Picture a patch of protein surface with an extended strand along one edge, exposed hydrophobic side chains, a cysteine-rich loop and a helix bearing positive charges. This is the surface our binder covers, and it belongs to a bacterial 4Fe-4S ferredoxin-type domain-containing protein.

Here is the target: MAEEEQVLTVGDLDLSFCDELAAQPGGEHIRRCFACGTCAAGCPITEVDPNYNPRKIIRQVLFGLRQEVLSSPLIWYCLVCYRCYARCPQKVNFTDVMRALRYLAVKGRYASSDTLKRLEELDRFTQVLRHDLVEYGFTKRAELLEAFRGKVEERLGNLKP

And here is our starting point, an 84-residue minibinder with three helices and a short strand: VSIDEFRRIAERAYLAVERAVRNGTNRISLREFDEIMDEFEDAARELYRRAHDSDSARVREEILQAMYRARELFVRFFKRRNRY

In silico complex, binder last:
């Protein structure tokens, strides 16, 4: 895994990073985290990709690993579903922390401003797919499967190899 | 449950990180760092849970603040080491 090959250089720790995040709307409570892992245990993305771990992302913010956090694709996997927000015993509001991290990543040029627009397009597309699969599940209408396949094929055809 | 128990847990993690970066290097693999911090955080969380069961909300908050301060001291220690 890429994380196992990474080396932390102690001189790269940025003590101001956590303060900067905490000054953003949504980041104010990050220091309340006591690393219980409840957020990761209920996270749909963690179920698919164990490398996405809210507890570890929070740790990296608290330790000032600005580059590791803001340049990572991990902060872009979040579904903004608010499960971690609702379940956190310390009310860290990690979903809002994630939004603030994405903002800082764009502001600091770790990601392009176009990334947010592309994420909106992806979110809309996946919501349509989810809607169609739910409808198929209740109606069993075969034409919905063909429409679903067509939408997926069109999206894949728009991706550059 | 006492702050001294937390302090001993934090000191154990500090020594583990110090040992991992010794021999003149200021580098540690992210994996090894995460493993040490996972152990520290798991032990601190168990202590916090015990305080929840037997102590006031104020004691739990003091443990939480001490946990954050220990993390900040780790960061400051790493920064000082890099200056030499």
């Amino acid at each position: 895994m890429a994380e196992e090959e990474q080396v932390l250089t102690v001189g790269d720790l940025d003590l101001s990073f956590c303060d900067e995040l905490a000054a953003q709307p949504g980041g104010e409570h990050i220091r309340r985290c006591f690393a219980c892992g409840t957020c990761a245990a209920g996270c749909p993305i963690t179920e698919v990709d164990p490398n996405y771990n809210p507890r570890k992302i929070i740790r990296q913010v608290l330790f000032g690993l600005r580059q590791e956090v803001l340049s990572s694709p991990l902060i872009w996997y979040c579904l903004v579903c608010y499960r971690c927000y609702a379940r956190c015993p310390q009310k860290v509001n990690f979903t809002d922390v994630m939004r603030a991290l994405r903002y800082l990543a764009v502001k600091g040029r770790y990601a392009s401003s176009d990334t947010l627009k592309r994420l909106e397009e992806l979110d809309r597309f996946t919501q349509v797919l989810r809607h169609d699969l739910v409808e198929y599940g209740f109606t069993k209408r075969a034409e919905l499967l063909e429409a679903f396949r067509g939408k997926v094929e069109e999206r894949l055809g728009n991706l550059k190899p | 449950v006492s702050i001294d128990e937390f302090r001993r847990i934090a000191e154990r993690a500090y020594l583990a990180v110090e040992r991992a970066v010794r021999n003149g290097t200021n580098r540690i693999s992210l994996r090894e760092f995460d493993e040490i911090m996972d152990e520290f955080e798991d032990a601190a969380r168990e202590l916090y849970r015990r305080a929840h069961d037997s102590d006031s909300a104020r004691v739990r908050e003091e443990i939480l603040q001490a946990m954050y301060r220990a993390r900040e001291l780790f960061v400051r220690f790493f920064k000082r080491r890099n200056r030499y």

Every structure and binding effect we discuss is computed, not measured.

A quick pass on R45E predicts a large gain in binding. On the binder's second helix, R45 rests against the target's C36, close to the like charge of its R55. Glutamate keeps the packing and forms a salt bridge with R55, so repulsion probably gives way to attraction. The pose shifts too: the binder's A44 meets target A35, and its R71 hydrogen-bonds to the backbone of target R31. This variant becomes the running best.

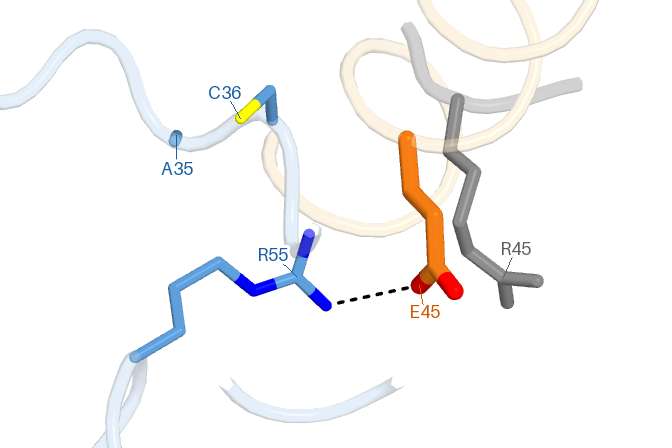
R45E near target A35, C36 and R55, with the old side chain gray, the new one orange and target residues blue. In every panel, a dashed line is a polar contact in that particular model; the text goes by what most predictions agree on, which may be fewer bonds.

Taken on its own, N26G appears to weaken predicted binding. This binder loop position has no steady contact as asparagine, while glycine makes a backbone hydrogen bond with target V10. But the A44 and R71 contacts we just gained disappear, which may outweigh the new bond.

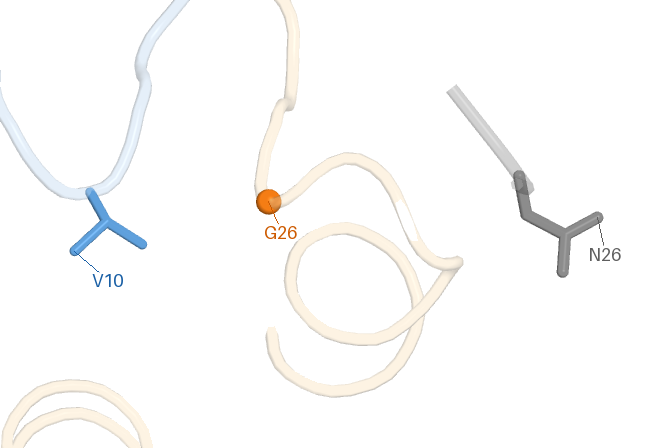
N26G beside target V10.

With F33W+D38N+R81I, we probably have a worse binder in the model. On the second helix, tryptophan keeps phenylalanine's packing against target L8 and F63 but loses R59, and asparagine reduces a salt bridge with R59 to a hydrogen bond. Near the binder's tail, isoleucine keeps target L15 and adds V10. A looser hold on R59 could be the cost, though we cannot separate the swaps.

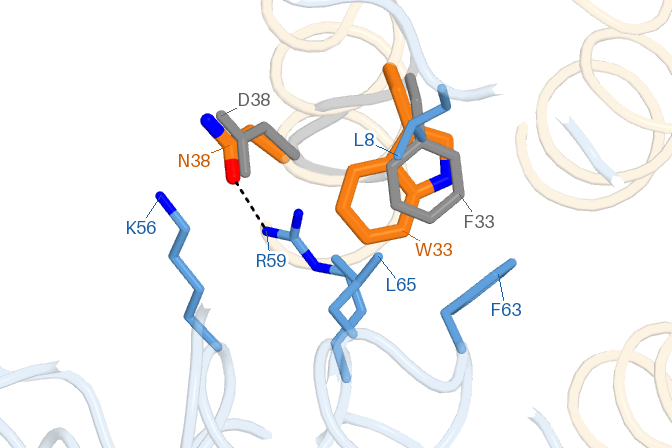
F33W and D38N with target L8, K56, R59, F63 and L65.

For F33Y+F40R+R71T, the computed verdict is strongly destabilizing. Tyrosine also loses target R59, and arginine at 40 gives up a faint touch on A35. On the third helix, R71 has been bonding to the backbone of target R31 and lying against R32 and F34; threonine merely grazes L62 and F63. The binder's contacts with target E5 go as well.

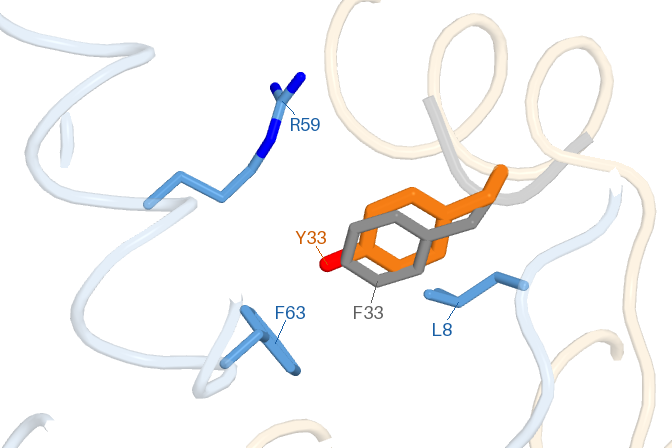
F33Y with target L8, R59 and F63.

A quick look at R71T alone suggests a large loss of predicted binding. Threonine settles against target L62 and F63, abandoning R31, R32 and F34. So this swap is enough for a large drop, plausibly because the backbone hydrogen bond is gone.

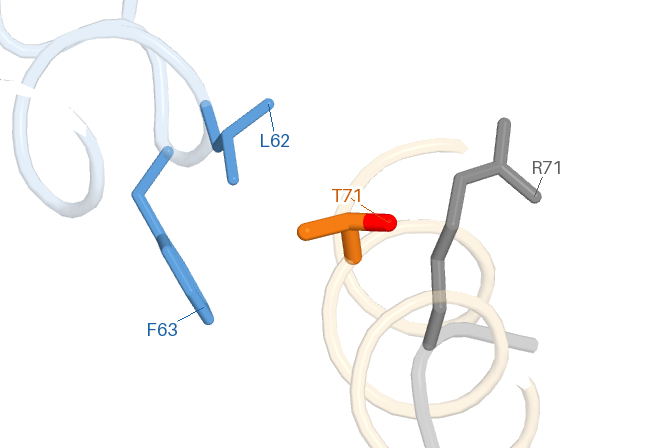
R71T beside target L62 and F63.

Taken together, V17I+D42M+R81A appear to disfavor binding in the model. The binder's first helix loses V17's contact with target F63, its second loses D42's salt bridge with R55, and its tail loses R81's packing on L15. None of the replacements finds a steady partner, and any of these losses could matter.

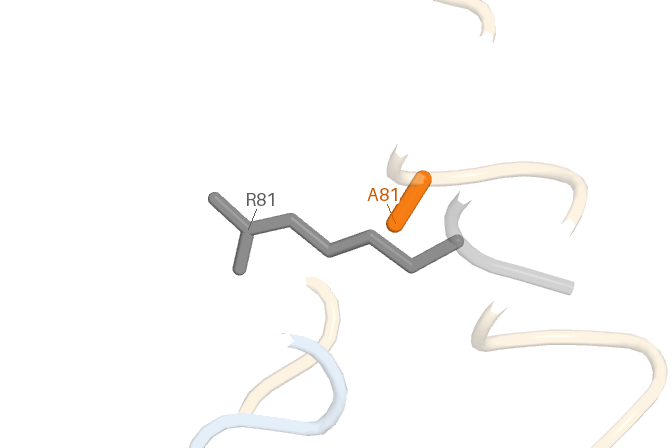
R81A, with no target residue close enough to be drawn.

R71V is predicted to make a much worse binder. Like threonine, valine trades target R31, R32 and F34 for L62 and F63. Both side chains are short and branched near the backbone, and hydrophobic packing apparently cannot replace what they give up.

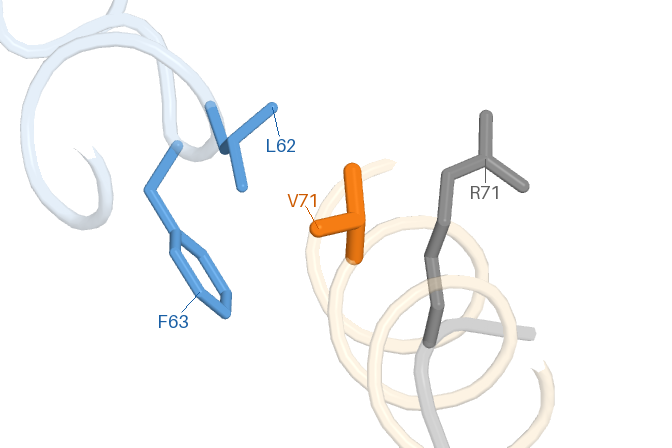
R71V beside target L62 and F63.

The change Y48K comes out as strongly destabilizing in the prediction. On the binder's second helix, tyrosine covers target F34, C36 and P89. Lysine keeps the first two but loses the proline, and the pose shifts. A broad ring probably suits this nonpolar patch better than a flexible, charged chain.

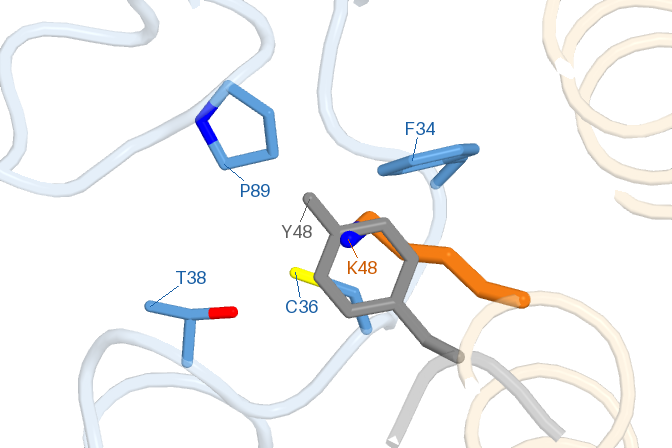
Y48K with target F34, C36, T38 and P89.

At first glance, E45D seems to hurt modelled binding. Aspartate keeps the charge and the contact with target C36, yet the salt bridge with R55 disappears. It is one carbon shorter than glutamate, so reach seems to matter along with charge.

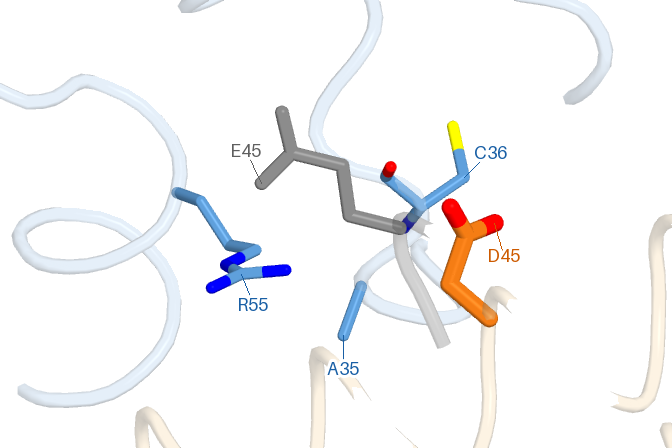
E45D with target A35, C36 and R55.

As a group, F33W+E41Y+E45S appear to disfavor predicted binding heavily. Tryptophan retains phenylalanine's partners this time. Tyrosine at 41 keeps a backbone hydrogen bond with target R55 and lies against A35, R55 and R59, while serine bonds to the backbone of C36. But E41's salt bridges with R55 and R59 are gone, as is E45's with R55. Removing both acids beside these arginines is the likely problem.

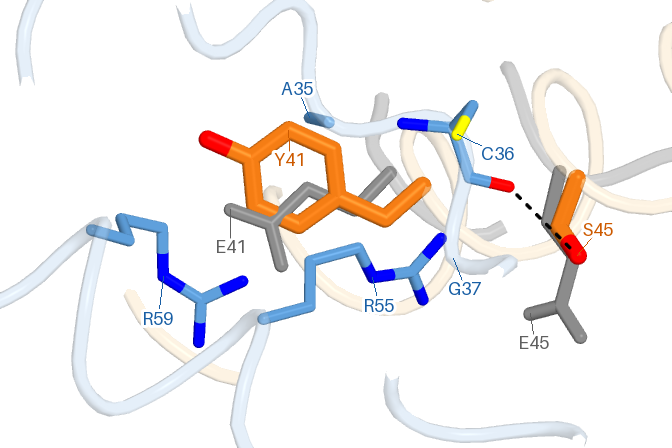
E41Y and E45S with target A35, C36, G37, R55 and R59.

With A44K, the model points to a much worse binder. Alanine on the second helix sits against target A35. Lysine keeps that contact and adds a hydrogen bond to the backbone of F34, so the contacts alone don't explain the drop. Perhaps the space is tight, or another positive charge is unwelcome.

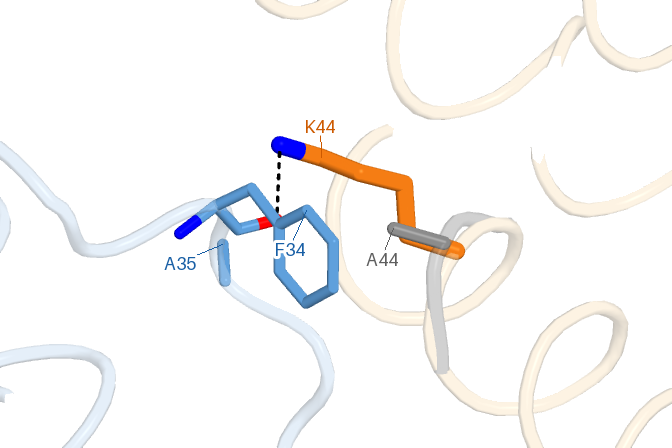
A44K beside target F34 and A35.

For F33Y+A44N+F74M, the predicted verdict is strongly destabilizing. Tyrosine again loses target R59, asparagine exchanges alanine's packing for hydrogen bonds to the backbone of F34 and A35, and methionine on the third helix keeps phenylalanine's contact with F63. No swap is isolated, but once more a larger residue at 44 accompanies a large loss.

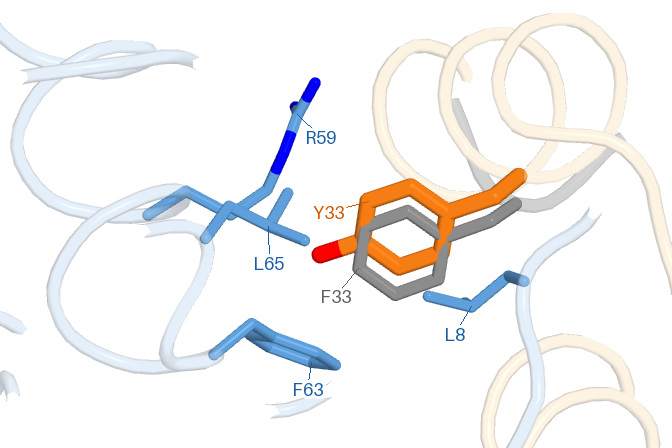
F33Y with target L8, R59, F63 and L65.

A quick pass on R27T suggests weaker computed binding. On the binder's strand, threonine touches target V7 and T9 just as arginine does, so the local contacts offer no explanation. The pose shifts, however, costing A44 its packing and R71 its backbone bond.

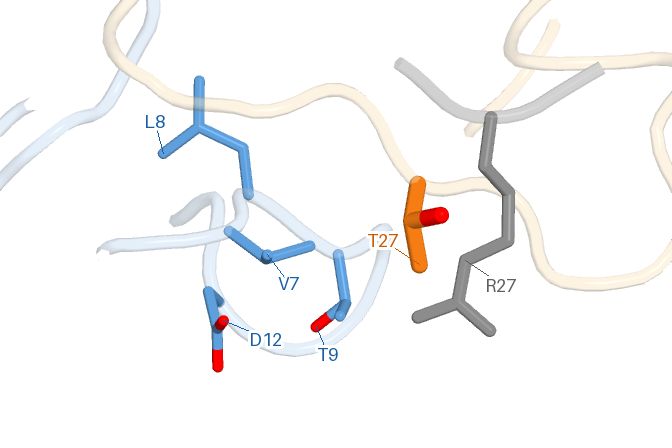
R27T with target V7, L8, T9 and D12.

Taken together, R31K+D42L+R81Y appear to weaken predicted binding greatly. The binder's own R31 loses its salt bridge with target E5 on becoming lysine. Leucine only brushes target R55, where aspartate formed a salt bridge, and tyrosine lets go of L15. The lost charge pairs may contribute, but we cannot apportion the effect.

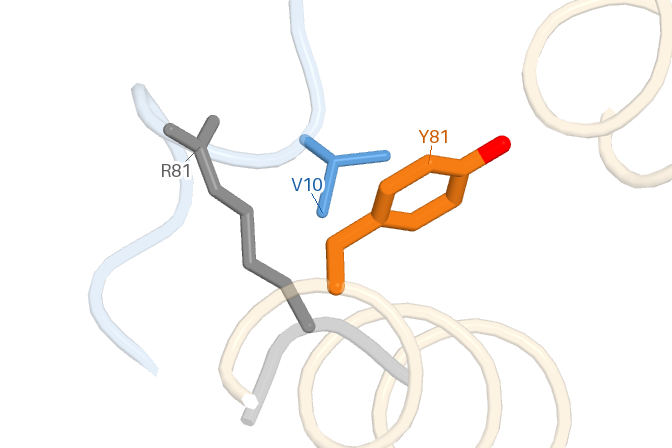
R81Y near target V10.

F33Y+R71N+F78Q probably gives a better binder, according to the model. Tyrosine now hydrogen-bonds to the backbone of target R59 and Q60 and packs against Q60, F63 and L65, where phenylalanine touched L8, R59 and F63. Asparagine, unlike threonine or valine, preserves arginine's bond to the backbone of target R31, along with the F34 contact. Glutamine at 78, on the third helix, keeps L62, gives up F63 and adds another hydrogen bond to target R31.

The pose shifts, and the binder's N26 now pairs with the backbone of target L13. F33Y appeared in two losing combinations without these hydrogen bonds, so its value may depend on the pose. We credit the three swaps jointly and carry them forward as the running best.

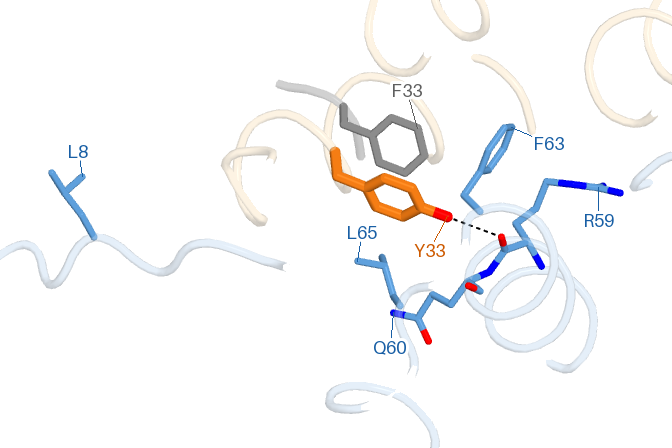
F33Y with target L8, R59, Q60, F63 and L65.

The computed verdict on M67G is strongly destabilizing. Methionine on the binder's third helix packs against target F34 and C36; with glycine, no reliable bound arrangement emerges, so we have no new contacts to read. Glycine removes the hydrophobic side chain and tends to loosen helices, and either could be responsible.

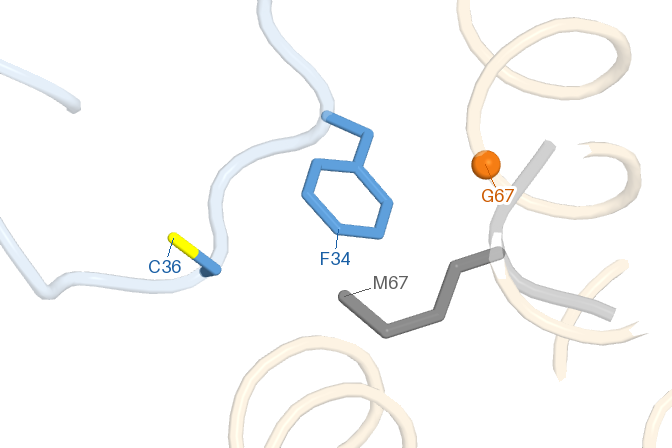
M67G beside target F34 and C36.

Our best design overall therefore carries R45E and F33Y+R71N+F78Q, with a confidently modelled interface and far better predicted binding than the start.

Here is its sequence: VSIDEFRRIAERAYLAVERAVRNGTNRISLREYDEIMDEFEDAAEELYRRAHDSDSARVREEILQAMYRANELFVRFQKRRNRY

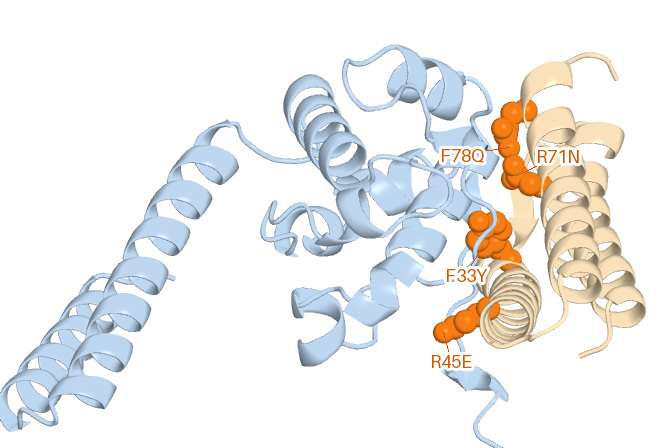
The final complex, with the target pale blue, the binder pale orange and side chains that differ from the start as orange spheres.

So what does this target want? The predictions favor acids facing its basic helix, above all a glutamate at binder position 45, long enough to reach R55. In the final model, the binder's E41 also contacts R55, and its D34 pairs with K56. Around the target's F34, A35, C36 and P89, they favor nonpolar cover: an aromatic ring at 48, methionine at 67 and a small alanine at 44.

At 71, they favor a side chain that can donate a hydrogen bond to the backbone of target R31, with asparagine working in the company of glutamine at 78 and tyrosine at 33. The binder's V17, M37, F74 and F77 surround target F63, while its N26, I28 and L30 make backbone bonds along the target's strand edge.

The predictions argue against arginine or a shortened acid at 45, lysine at 44 or 48, threonine or valine at 71, threonine at 27, and glycine at 26 or 67. They also suggest that a new hydrogen bond is worth judging only alongside what happens to the rest of the interface.